# Recognizing a strand edge and its flanking helices on a universal stress protein

An exposed strand edge poses two chemical problems at once: its backbone needs hydrogen-bond partners, and the side chains around it need a complementary surface. On this universal stress protein from Bacteroidota, the strand lay between helices that mixed nonpolar and polar residues, and it ended in a flexible-looking loop.

Target sequence: MKAPNLVLLTDFSPLSKVAMLYALKMAAPLGANFTILNIVRVDGIPKANLKTRQLEKTISQIAQEEGDNLVAELRAQVKGNYTLTFKPVKARTVSEMVRKYVSNNPTNMVVMGLQGASALKKSAG

Starting design, a 66-residue minibinder: MTKKEKKKLYKARLKEAKEVAKELKKLFKKNGIKTDDDESVFVDVERGVAILPLIPDIAFLPFFKN

The binder paired its second strand with the target's Val110 to Leu114 and placed a helix on either side. Every structure and every effect on binding described here came from computation, not experiment. Each mutant carried one substitution in the binder and was compared with the running best, initially the starting design.

## 1. A12E

With A12E introduced, the predicted affinity for the target fell sharply. Ala12, in the binder's first helix, had rested against target Gly116. The mutant could not be placed with confidence, so its contacts were unknown. Glycine allows a close approach to the backbone, and a longer, charged side chain probably did not fit there.

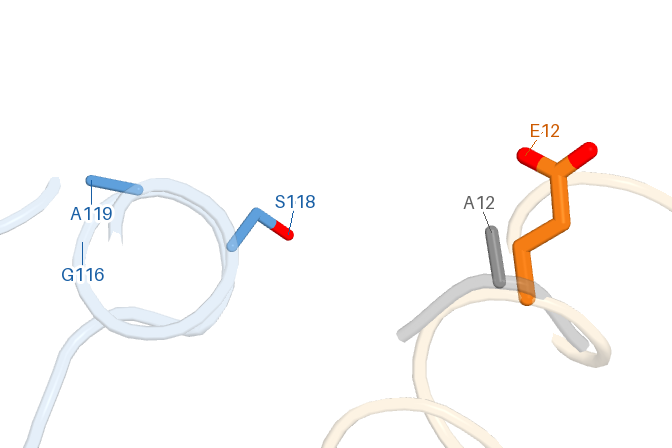
A12E near target Gly116, Ser118 and Ala119, with the old side chain in gray, the new one in orange and target residues in blue. Dashes in these pictures mark polar contacts in a single prediction; the text goes by what most predictions agree on, which may be fewer bonds.

## 2. E16G

Binding of the E16G mutant was computed to be far weaker than that of the running best. One helical turn further on, binder Glu16 had packed against target Leu114 and Gln115 and hydrogen-bonded to the backbone of Gln115 and Gly116. No reliable pose emerged for the mutant. Removing the side chain presumably released this hold on the target's loop.

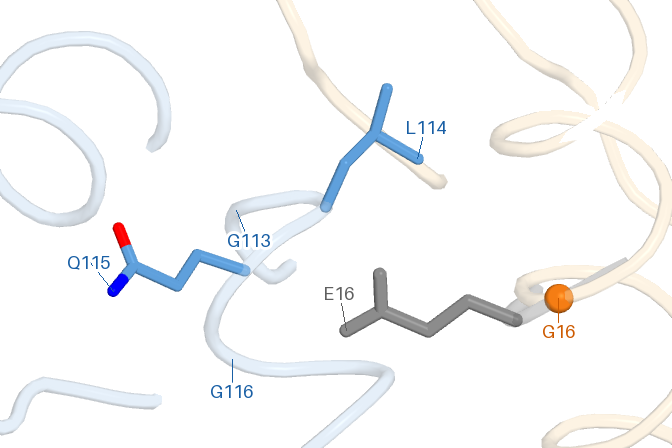
E16G beside target Leu114, Gln115 and Gly116.

## 3. L24E

With L24E, the binder was expected to bind much less avidly. Leu24, in the first helix, had lain against Ser95 and Val98 of a target helix. The mutant's pose was uncertain, but burying a carboxylate beside valine would cost hydration with little in return.

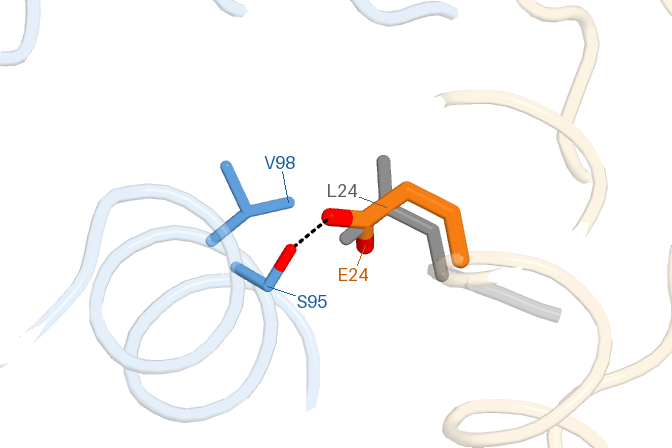
L24E facing target Ser95 and Val98.

## 4. A17L

Predicted binding went down steeply with A17L. Ala17 of the binder's first helix had touched target Leu114, and its replacement gave no trustworthy complex. Leucine preserved the nonpolar character, which suggested that the difficulty was a lack of room.

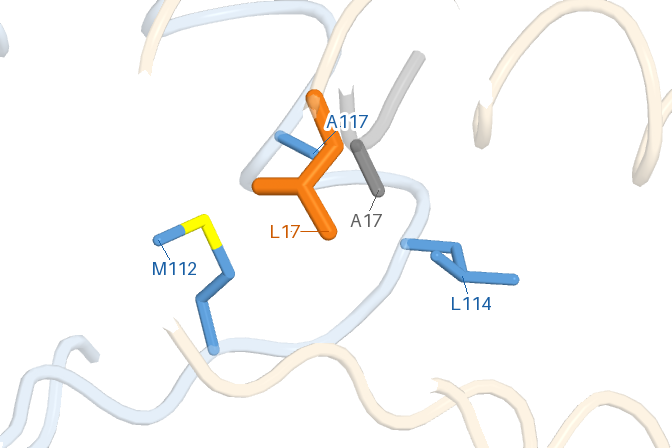
A17L near target Met112, Leu114 and Ala117.

## 5. F64Y

With F64Y introduced, the modelled affinity fell. Phe64, in the binder's second helix, had packed against target Met26 and Met109, whose pliable thioether side chains suit an aromatic ring. The mutant's position remained unresolved; the added hydroxyl may have lacked a partner in these nonpolar surroundings.

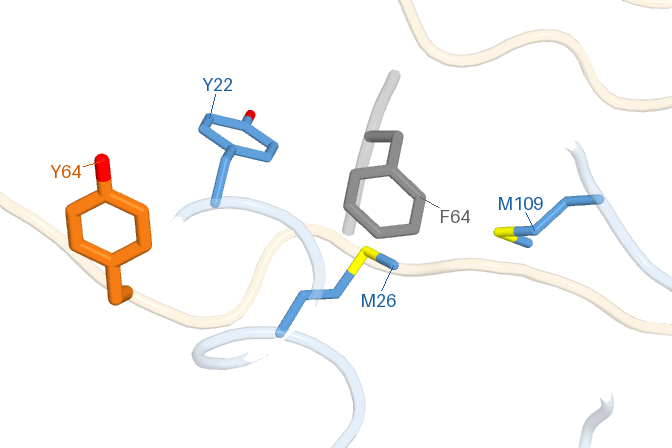
F64Y, laid onto the earlier design's pose, with target Tyr22, Met26 and Met109.

## 6. I33E

The I33E mutant was predicted to bind far more weakly than the running best. Ile33, in the loop after the binder's first helix, had covered target Val102 and Ser103. No dependable pose was found. Although target Arg99 was nearby, any attraction to it apparently could not repay the loss of nonpolar packing.

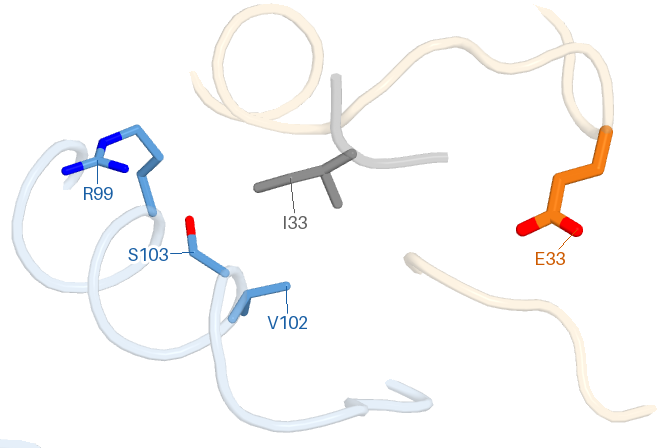
I33E, laid onto the earlier design's pose, near target Arg99, Val102 and Ser103.

## 7. F60I

With F60I, the binder was expected to hold the target much less tightly. Phe60, in the second helix, had reached target Pro4, Leu30 and Met109. The mutant yielded no clear binding arrangement. Isoleucine is also hydrophobic, but it is shorter and branches near the backbone, so it probably could not span the same surface.

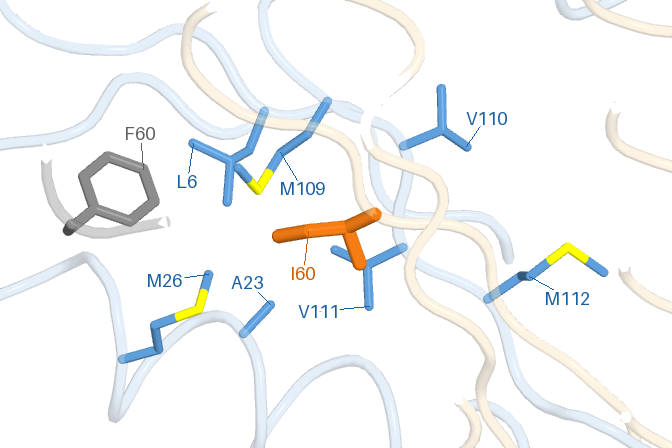
F60I, laid onto the earlier design's pose, with nearby target residues including Leu6, Met26 and Met109.

## 8. A17K

Computed binding dropped greatly with A17K. Here lysine replaced the first-helix alanine that had met target Leu114, and the pose again became uncertain. Since a flexible cation fared as poorly as leucine, size was the simplest shared explanation, perhaps compounded by the burial of charge.

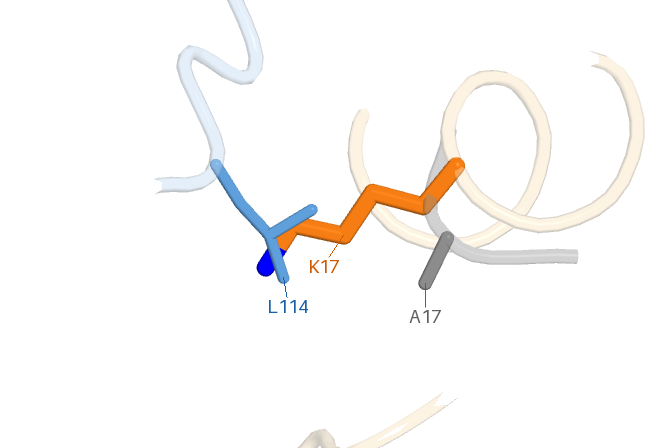
A17K, laid onto the earlier design's pose, beside target Leu114.

## 9. A59R

With A59R introduced, the predicted affinity rose. Ala59, in the binder's second helix, had made no persistent contact with the target. Arginine packed against target Met1, Pro4 and Leu30 and hydrogen-bonded to the backbone of Lys2. Its long aliphatic stem and polar tip seemed well matched to a patch offering both nonpolar surface and exposed backbone.

Nearby, binder Ile55 gained packing with target Pro106 and a backbone hydrogen bond with Thr107. Binder Phe60 reached target Ala27, while binder Leu54 lost touch with target Val110. The A59R mutant became the running best and the parent of the mutants that followed.

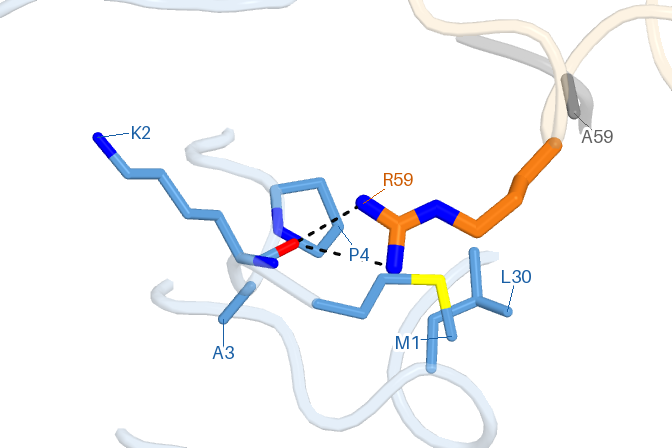
A59R with target Met1, Lys2, Pro4 and Leu30.

## 10. F28Y

Binding of the F28Y mutant was modelled as weaker than that of the running best. Phe28, in the binder's first helix, had packed against target Val98, Arg99 and Val102. Tyrosine kept only Val102 of these and formed hydrogen bonds to the backbone of target Val102, Asn105 and Thr107.

The pose shifted. Binder Leu27 gained target Ser103, but binder Leu9 lost target Gly116 and Leu120, and binder Glu16 no longer packed on target Leu114. The new hydrogen bonds apparently came at the expense of the fit along the rest of the helix.

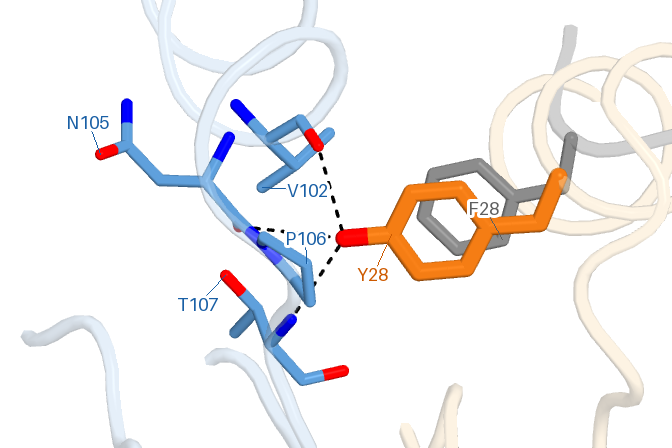
F28Y with target Val102, Asn105 and Thr107, the old binder laid onto the new pose.

## 11. N31R

With N31R, the binder was expected to bind far less avidly. Asn31, late in the first helix, had lain against target Arg99. Arginine kept that contact and added target Ser103, but it brought two positive charges close together, the likely source of the penalty. Binder Glu16 also lost its packing against target Gln115.

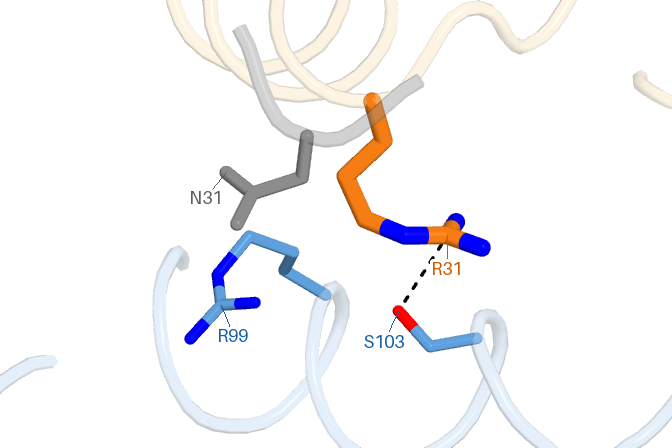
N31R beside target Arg99 and Ser103.

## 12. E16A

Predicted binding went down markedly with E16A. The first-helix glutamate had engaged target Leu114, Gln115 and Gly116, whereas alanine made no lasting contact. Binder Arg13 also lost its hydrogen bond to the backbone of target Leu114, and binder Leu9 and Leu24 parted from target Leu120 and Val98, respectively. Alanine favors helices, so glycine's flexibility was unlikely to be the whole explanation for E16G; both results pointed to the missing glutamate side chain.

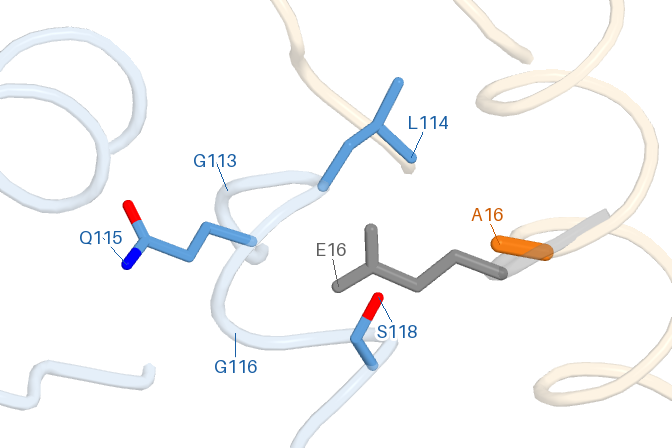
E16A near target Leu114, Gln115 and Gly116.

## 13. L9M

With L9M introduced, the computed affinity declined. Leu9, early in the binder's first helix, had touched target Gly116 and Leu120; methionine retained only Leu120. Leucine's branched end probably fitted the loop better than an unbranched chain of similar size.

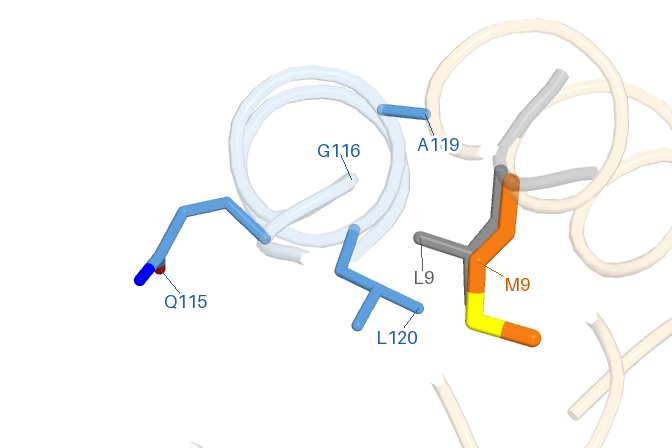
L9M near target Gly116, Ala119 and Leu120.

## 14. I55E

The I55E mutant was predicted to bind more weakly than the running best. Ile55, in the loop before the binder's second helix, had packed against target Pro106 and Thr107 and formed backbone hydrogen bonds with Thr107 and Asn108. Glutamate preserved only the bonds to Asn108. The nonpolar side chain may therefore have helped to seat the neighboring backbone.

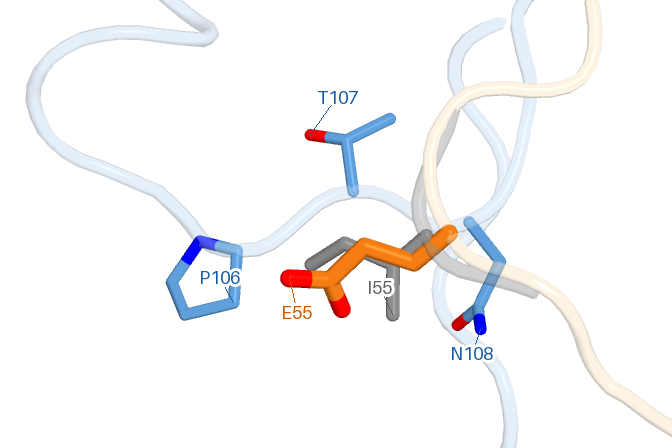
I55E alongside target Pro106, Thr107 and Asn108.

## 15. F28A

With F28A, the binder was expected to bind less avidly. Alanine gave up the first-helix ring's contacts with target Val98, Arg99 and Val102, and the pose moved. Binder Arg13 exchanged its hydrogen bond to target Leu114 for a salt bridge with target Asp11. Binder Glu16 and Ala17 gained target Val94 and Met112, respectively, while binder Leu9 lost target Gly116 and Leu120. Taken with F28Y, this suggested that phenylalanine helped set the position of the whole helix.

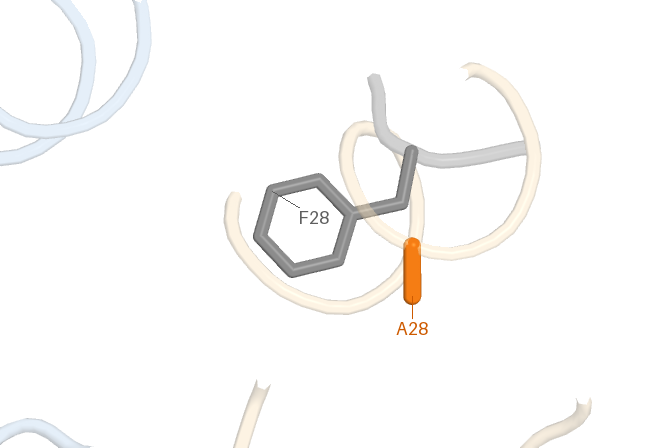
F28A, with the old binder laid onto the new pose and no target residue close enough to be drawn.

## 16. V20I

Predicted binding went up with V20I. Val20, midway along the binder's first helix, had packed against target Met112, and isoleucine did the same. The contacts alone did not explain the gain, though the extra methylene may have filled the space more completely. The substitution was retained.

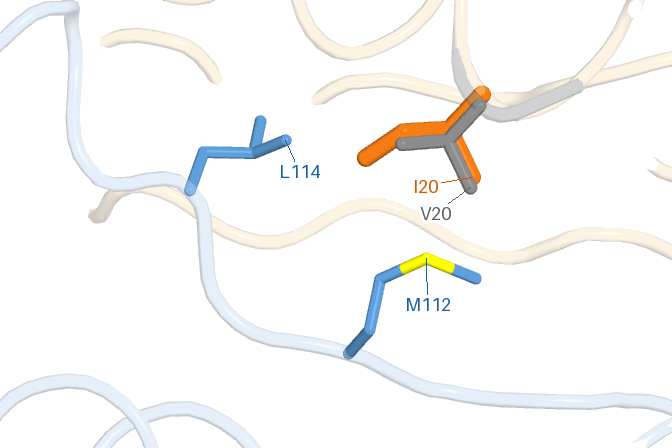
V20I with target Met112 and Leu114.

## The resulting design

The best design overall was V20I/A59R, which had a confidently modelled interface and was predicted to bind far better than the starting design.

Final sequence: MTKKEKKKLYKARLKEAKEIAKELKKLFKKNGIKTDDDESVFVDVERGVAILPLIPDIRFLPFFKN

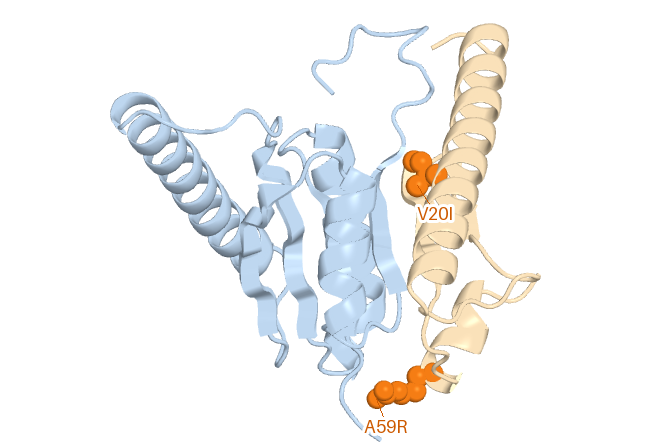
The final complex, with the target in pale blue, the binder in pale orange and the side chains of Ile20 and Arg59 as orange spheres.

## What the predictions favored

At the center, binder Gly48, Ala50 and Leu52 paired with the target's strand, while binder Val49 and Ile51 packed against target Tyr22 and its neighbors. These positions were never varied, so their side-chain preferences remained untested.

Along the binder's first helix, the predictions favored Leu9, a small Ala12 and a hydrogen-bonding Glu16 against the target loop around Gly116. They favored alanine at 17 against target Leu114 and isoleucine at 20 against target Met112. The target helix from Ser95 to Ser103 was best met by nonpolar binder Leu24, Phe28 and Ile33, with neutral Asn31 beside target Arg99.

Across the strand, the preferred binder residues were Ile55 against target Pro106 and Thr107, Arg59 reaching the target's N-terminus, and Phe60 and Phe64 over the nonpolar patch around target Met26 and Met109.

The predictions disfavored glutamate at nonpolar contacts, bulk at binder positions 12 and 17, shortening of Glu16, Phe28 or Phe60, hydroxyls on Phe28 or Phe64, and a positive charge at 31 beside target Arg99.